The target is subunit F of the V-type ATP synthase from a Thermoprotei archaeon. Its site is a largely helical surface with an adjoining loop, and the binder is a 114-residue nanobody. Every structure and outcome here is a computed prediction, with no measurement behind it.

Target sequence: MTIVAIGSDISIESLKILGARVLLVKDIENKDELAQIYSTILDSRAVIIEEELYKVVSNDLENILSTMSRPPLLIVVPNFKKPETDRLKELHERISLAIGVKLKWSK

Starting nanobody, numbered sequentially rather than by an antibody scheme: QVQLVESGGGLVQAGGSLRLSCAASGSIDNFVFMGWYRQAPGKQRELVAAIFSDGRINYADSVKGRFTLSRDNAKNTVYLQMNSLKPEDTAVYYCNVKTLESYWGQGTQVTVSS

Modelled complex:
């Protein structure tokens, strides 16, 4: 399962520790970056996306996903303002809720 | 502002082929994705095929291997080649182009007789 994290702040890069690919978005109103968000989401099995970026794409994306037989799992997360340790715990809880299965830490 | 005009729909027997065209009246060089949706009576609109600006193409599982999406970069035109048509492919087909805004054509009817 390929997990991709999409965010606007450099702190999103810390999710690489969990084995996620990271897409850092500098300007959501840049067409090439916006295109990369859609393509990455549709090509992934699970996507973690920052809430403010999701708001920009949500209407079109929800239409596209609703027509797919096997849409990717989307996990929408708030801005990455919390300390890294708290952010990792919050992310694991959100992923667990989204897939309906309790995830275990790799430790 | 972009206006989209679909053409190529019609009535065809099962097993037959149709080619849909979508011509854009304005620049679509700034597109994010574009392609085709369809809507059958009493059903929700569904994605058929989309091409993204990086060249990736996504197909609905129900049409993979039968439909081919293509683009003529020089002519502002998107095509959908539909082969091995089935009665369940009967629908109004809509061209869609997403830039920072979303543009839709008025639709073209495809009817596949059994």
């Amino acid at each position: 399962m390929t997990i991709v994290a999409i965010g606007s702040d450099i702190s999103i890069e810390s999710l690489k520790i969990l084995g996620a690919r990271v897409l850092l978005v500098k300007d959501i109103e840049n067409k090439d970056e916006l295109a990369q968000i859609y393509s990455t989401i549709l090509d992934s099995r699970a996507v973690i996306i920052e809430e403010e970026l999701y708001k920009v794409v949500s209407n079109d994306l929800e239409n596209i996903l609703s027509t797919m037989s096997r849409p990717p799992l989307l996990i929408v997360v708030p801005n990455f303002k919390k300390p890294e340790t708290d952010r990792l715990k919050e992310l694991h809880e959100r992923i667990s809720l989204a897939i309906g299965v309790k995830l275990k830490w790799s430790k | 502002q972009v206006q989209l005009v679909e053409s190529g729909g019609g009535l065809v027997q099962a097993g037959g082929s149709l080619r849909l065209s979508c011509a854009a009246s304005g620049s679509i060089d700034n597109f994010v994705f574009m392609g085709w949706y369809r809507q059958a009576p009493g059903k929700q609109r569904e994605l058929v095929a989309a091409i993204f600006s990086d060249g990736r193409i996504n197909y609905a599982d129900s049409v993979k291997g039968r439909f081919t999406l293509s683009r003529d970069n020089a002519k502002n035109t998107v095509y959908l080649q539909m082969n091995s048509l089935k009665p369940e492919d009967t629908a109004v087909y809509y061209c869609n182009v997403k830039t920072l805004e979303s543009y839709w054509g008025q639709g073209t009817q495809v009817t596949v007789s059994s």

In the starting model, the binder's Val32 and Phe33 in CDR1 and Phe52 in CDR2 gather around target Tyr38. Binder Arg56 in CDR2 and Lys98 in CDR3 form salt bridges with target Asp43 and Asp60, respectively, while the framework meets target Thr67 and Ser69. All substitutions are in the binder, and each variant is compared with its parent, the best design so far.

Would swapping the parent for the D29G+F33L+D54N variant improve our hit against the target?

Prediction: No, a setback. In the parent, Phe33 rests against target Tyr38, Asp60 and Ile64, while the two replaced aspartates only graze the target. The variant cannot be placed reliably, so the smaller leucine and the lost charges both remain possible causes.

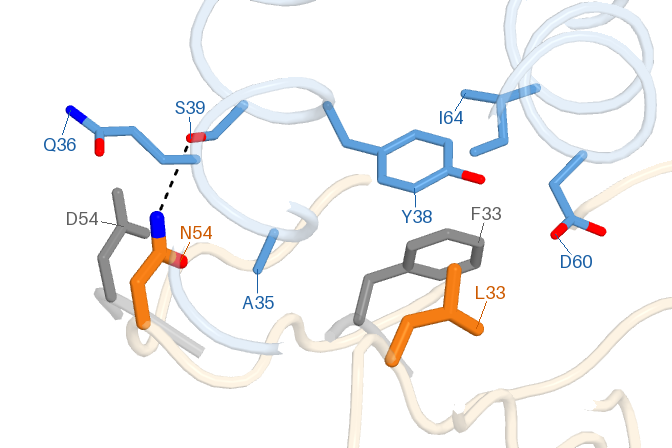
F33L+D54N near target Tyr38, Ser39, Asp60 and Ile64, with old side chains gray, new ones orange and target residues blue. The close-ups each come from a single predicted structure, whose polar contacts are dashed; only those that persist from model to model count as bonds in the text.

Would F52I+S53A+E101R be a gain or a loss for binding?

Prediction: A large loss. Phe52 lies against target Tyr38 and Leu42, whereas binder Ser53 and Glu101 make little or no contact. No dependable pose emerges; branched isoleucine may fit poorly in the ring's place.

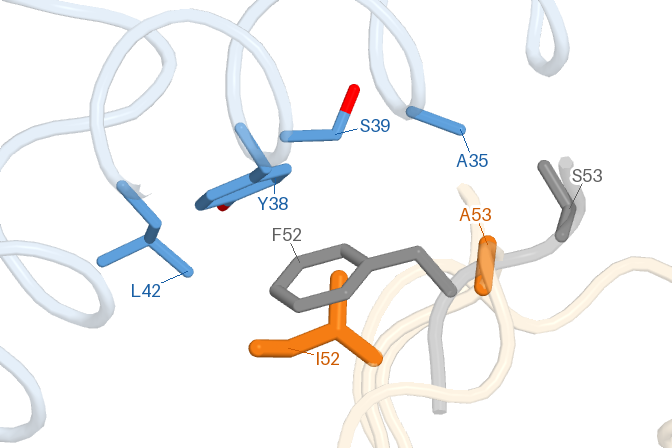
F52I+S53A beside target Ala35, Tyr38 and Leu42.

Does N30I+V32H+T99F render the binder less effective?

Prediction: Yes, much less effective. Val32 nestles among target Lys31, Leu34, Ala35 and Tyr38. Binder Asn30 also meets that lysine, and Thr99 skims the leucine. Larger, more polar histidine may suit valine's niche badly, though the variant's placement is uncertain.

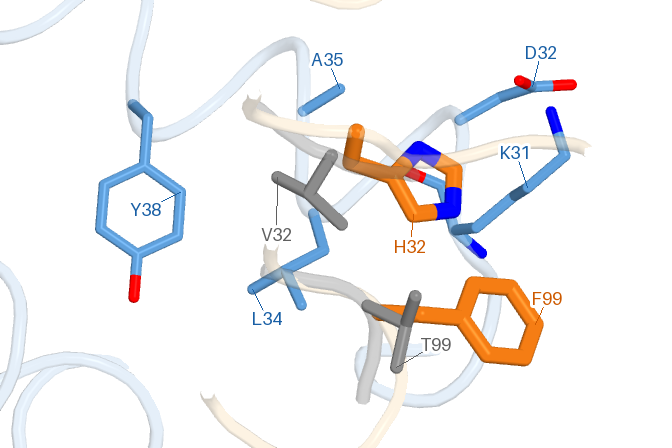
V32H+T99F overlaid on the parent's pose, near target Lys31, Leu34 and Tyr38.

Is the D29E+N30Q+S53D variant likely to gain or lose affinity?

Prediction: Likely to lose a great deal. Asn30 leans on target Lys31, which binder Asp29 brushes, and Ser53 lies just within reach of target Ala35. The new contacts are unresolved, but Asp53 might be repelled by nearby target Asp32.

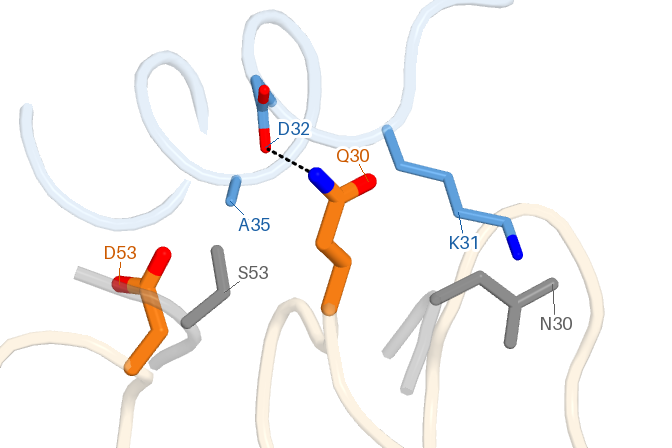
N30Q+S53D beside target Lys31, Asp32 and Ala35.

Can F52D+D54E+R56G be regarded as beneficial for engagement of the target?

Prediction: No, it is highly detrimental. Besides its salt bridge, Arg56 donates a hydrogen bond to the backbone of target Ser39. Glycine has no side chain for either job, and Asp52 puts a charge where a ring covered target Tyr38 and Leu42. Either change could explain why no clear pose forms.

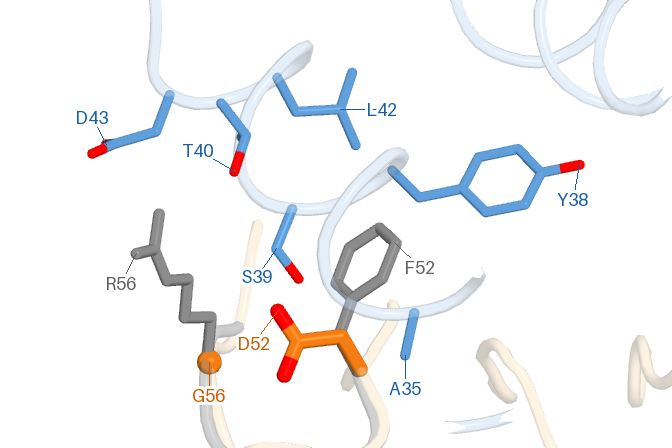
F52D+R56G overlaid on the parent's pose, near target Tyr38, Ser39, Leu42 and Asp43.

Would replacing the parent with F31Y+V32Y+L100I improve our hit?

Prediction: No, a major setback. Phe31 hardly reaches the target, and Leu100 contacts target Glu29. The model settles on no arrangement, but crowding by tyrosine in the snug Val32 position is a plausible cause.

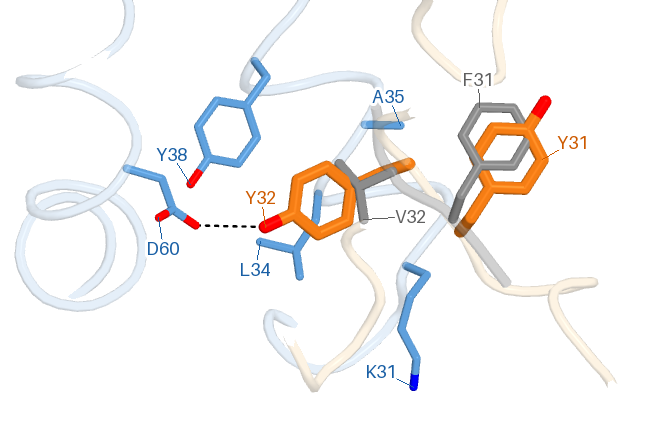
V32Y+F31Y beside target Lys31, Leu34, Ala35 and Tyr38.

Would F52S+D54Q+S102Y be a gain or a loss for binding?

Prediction: A large loss. Asp54 and Ser102 only graze target Ser39 and Asp60, respectively. With no trustworthy pose, suspicion falls on small, polar Ser52, which is unlikely to replace the ring's hydrophobic packing.

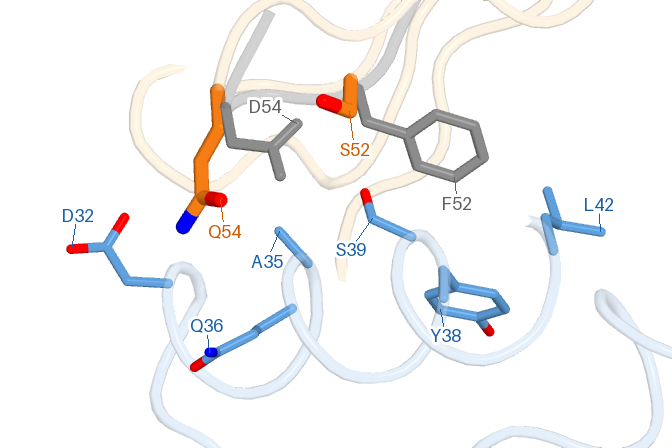
F52S+D54Q overlaid on the parent's pose, near target Tyr38, Ser39 and Leu42.

Does V32F+F33K+F52H make the binder less effective?

Prediction: Yes, far less effective. All three residues around target Tyr38 change together, and the binder loses its defined placement. Extra bulk at 32, charge at 33 and polarity at 52 could each disturb this hydrophobic cluster.

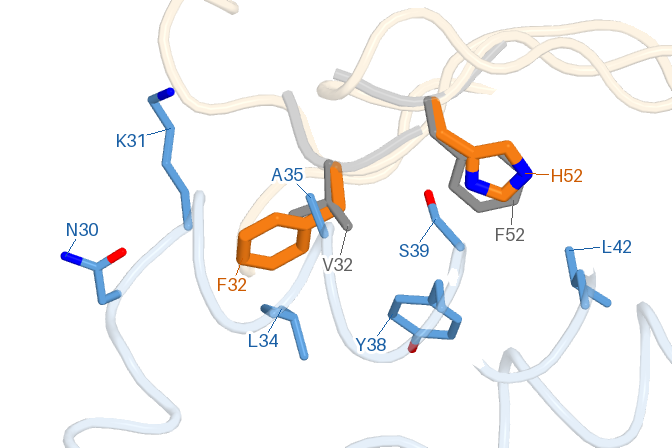
V32F+F52H overlaid on the parent's pose, near target Leu34, Tyr38 and Leu42.

Is the D29Q+S53A+N58Y variant likely to gain or lose affinity?

Prediction: Likely to gain affinity. In CDR2, Asn58 scarcely reaches target Leu42 and Met68, whereas Tyr58 packs against both. Gln29 and Ala53 remain marginal contacts. Binder Arg56 gains a hydrogen bond to target Thr40, while binder Leu47 and Leu100 lose their packing against target Thr67 and Glu29. A ring covering two hydrophobic side chains is the likeliest benefit, although it is not tested alone. All three substitutions carry forward.

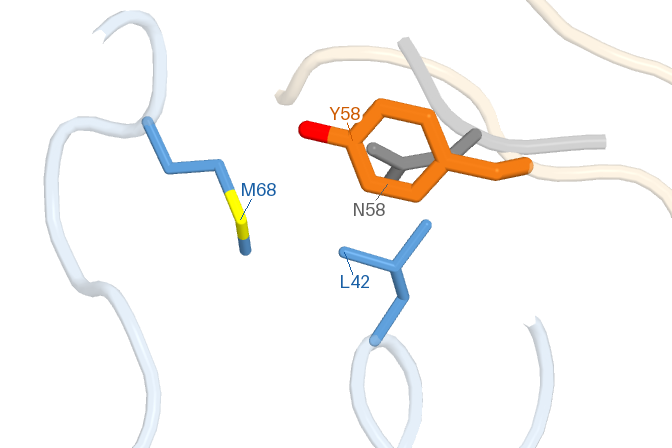
N58Y beside target Leu42 and Met68.

Can F31Y+F33K+S102R be regarded as beneficial for engagement?

Prediction: No, it is strongly detrimental. Of the replaced residues, only Phe33 makes substantial contact, with target Tyr38 and Ile64. Burying lysine there would probably be costly, though the variant's contacts cannot be established.

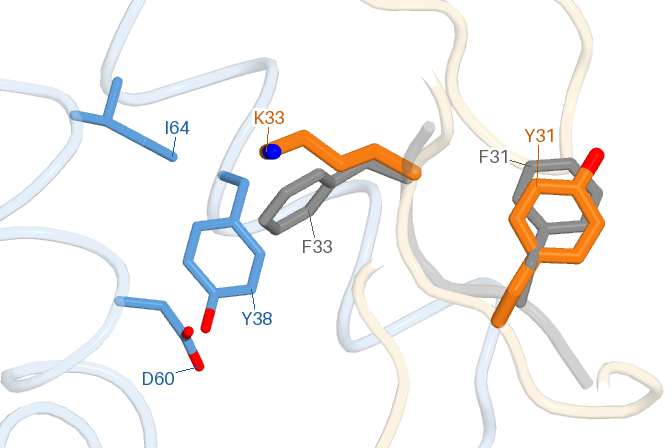
F33K+F31Y overlaid on the parent's pose, near target Tyr38, Asp60 and Ile64.

Would exchanging the parent for F33N+A53F+D54Q improve our hit?

Prediction: No, a severe setback. Polar asparagine replaces the Phe33 ring, a bulky side chain replaces Ala53 close to the target helix, and Asp54, which hydrogen-bonds to target Ser39 in this parent, becomes longer and neutral. There is no reliable pose to help separate these effects.

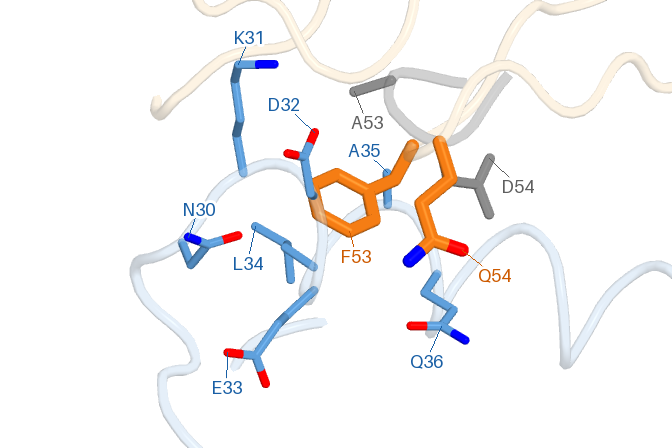
A53F+D54Q overlaid on the parent's pose, near target Lys31, Asp32, Ala35 and Gln36.

Would F52R+Y58I+S102G be a gain or a loss for binding?

Prediction: A loss. Arg52 keeps contact with target Leu42 and forms a salt bridge with target Asp43, but gives up the ring's packing against target Tyr38 and Ser39. Ile58 only brushes target Leu42 and misses Met68; position 102 stays uninvolved. The binder shifts, gaining framework contacts with target Asn63 and losing hydrogen bonds to target Thr67 and Ser39. The new interactions apparently fail to repay the lost ones.

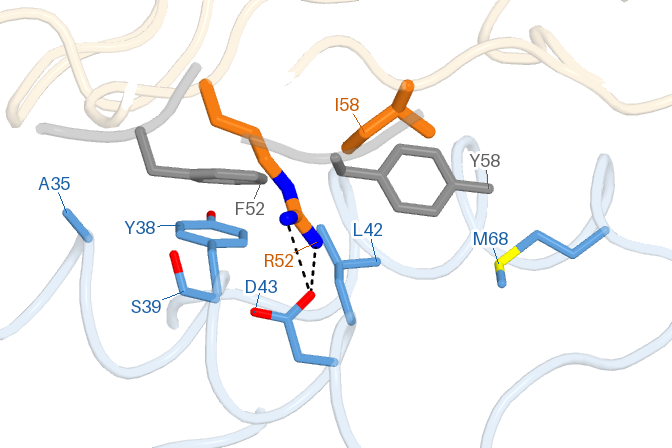
F52R+Y58I beside target Tyr38, Leu42, Asp43 and Met68.

Does F33Y+A53I+R56H render the binder less effective?

Prediction: Yes, less effective. Tyr33 retains target Ile64 but loses Tyr38, and Ile53 adds no firm contact. His56 hydrogen-bonds to target Asp43 where arginine bonded to Thr40, and binder Asp54 loses its bond to target Ser39. The losses at the target's tyrosine and serine may share the blame.

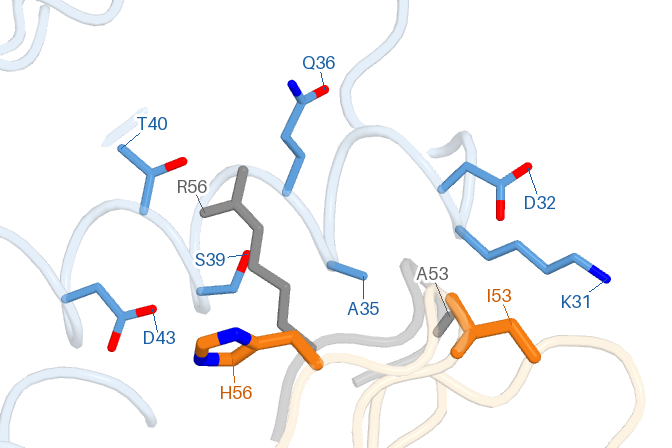
R56H+A53I beside target Ala35, Ser39, Thr40 and Asp43.

Is the F33W+Y58M+K98T variant likely to gain or lose affinity?

Prediction: Likely to lose affinity sharply. Threonine cannot reproduce the Lys98 salt bridge to target Asp60, methionine lacks the flat face of Tyr58, and tryptophan may overfill the space beside target Tyr38 and Ile64. The pose is too uncertain to suggest which matters most.

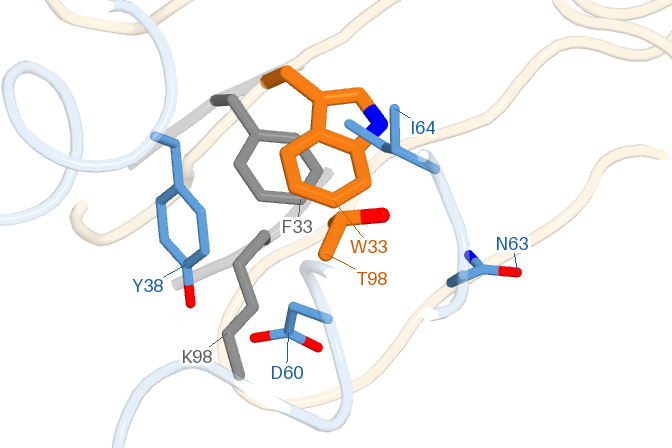
F33W+K98T beside target Tyr38, Asp60 and Ile64.

Can F31Y+F33V+F52L be regarded as beneficial for engagement?

Prediction: Yes, it is beneficial. Val33 keeps only target Tyr38, Leu52 keeps only target Leu42, and Tyr31 has no lasting contact. The binder shifts, so that framework Tyr37 and Leu47 pack against target Asn63, with the tyrosine also hydrogen-bonding to it. Hydrogen bonds to target Thr67, Ser39 and Thr40 disappear. Smaller hydrophobic residues may allow a different seating, but the contacts do not clearly explain the gain. This variant becomes the parent.

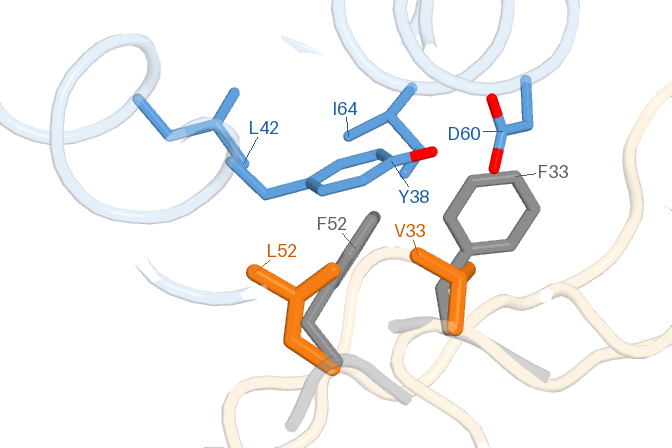
F52L+F33V near target Tyr38, Leu42 and Ile64, with the earlier binder overlaid on the variant's pose.

Would swapping the parent for V33F+M34I+L52F improve our hit?

Prediction: Yes, an improvement. Restored Phe52 spans target Tyr38, Ser39 and Leu42, while Phe33, like valine, contacts target Tyr38. The pose shifts away from target Asn63; framework Gln44 and Glu46 now meet target Thr67, and binder Asp54 meets target Gln36. Broader packing at 52 may help. Ile34, like the methionine it replaces, makes no steady contact, so any effect it has is presumably indirect. All three substitutions are kept.

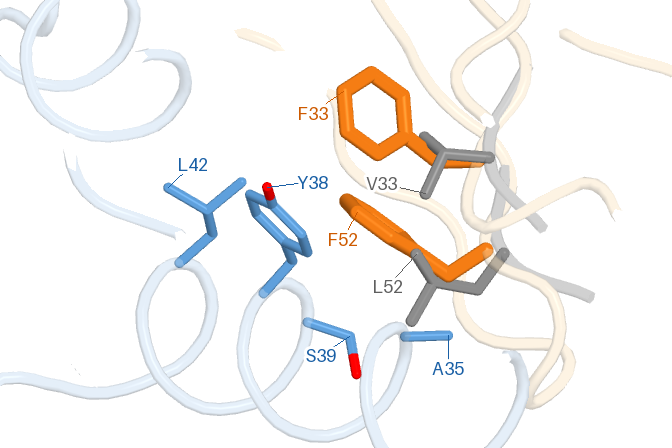
L52F+V33F near target Tyr38, Ser39 and Leu42, with the earlier binder overlaid on the variant's pose.

Would Y31N+D54F+K98R be a gain or a loss for binding?

Prediction: A large loss. Tyr31 is peripheral, but Asp54 rests against target Gln36 and hydrogen-bonds to Ser39, a bond that a phenyl ring cannot supply. Arg98 preserves the charge that pairs with target Asp60 but changes its geometry. Without a credible pose, the cause stays open.

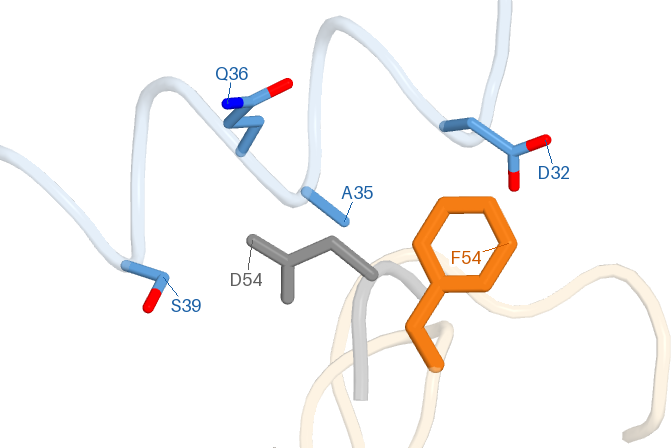
D54F beside target Asp32, Ala35, Gln36 and Ser39.

The best design overall comes from the V33F+M34I+L52F variant. It differs from the start by D29Q+F31Y+M34I+S53A+N58Y and is predicted to be a far better binder, with a confidently modelled interface.

Final sequence: QVQLVESGGGLVQAGGSLRLSCAASGSIQNYVFIGWYRQAPGKQRELVAAIFADGRIYYADSVKGRFTLSRDNAKNTVYLQMNSLKPEDTAVYYCNVKTLESYWGQGTQVTVSS

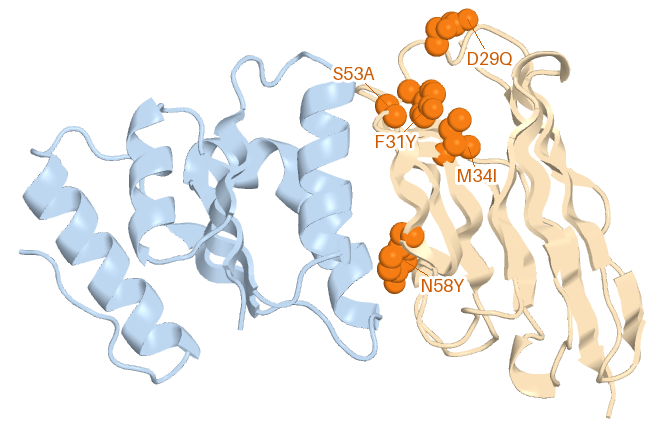
The whole final complex, with the target pale blue, the binder pale orange and side chains that differ from the start as orange spheres.

The predictions favor hydrophobic cover for target Tyr38, Leu42 and Met68, supplied by a compact valine at binder position 32, phenylalanines at 33 and 52, and tyrosine at 58. Rings at 33 and 52 are not obligatory, since valine and leucine serve together in a shifted pose. Binder Tyr31 and Ile34 are all that separate the best design from the D29Q+S53A+N58Y variant, so the pair helps, though direct contacts do not explain how.

Around that core, the favored binder pairs Asp54 with target Ser39, Arg56 with target Ser39, Thr40 and Asp43, and Lys98 with target Asp60. Its framework adds Leu47 against target Ile64, Gln44 and Glu46 against target Thr67, and a hydrogen bond from Asp61 to target Ser69.

The predictions disfavor variants with bulky rings at binder position 32, polar or charged residues at 33 or 52, tryptophan at 33, isoleucine at 52, large or acidic residues at 53, or replacements for Asp54, Arg56, Tyr58 or Lys98. Because these substitutions always come in combination, each individual preference is an inference.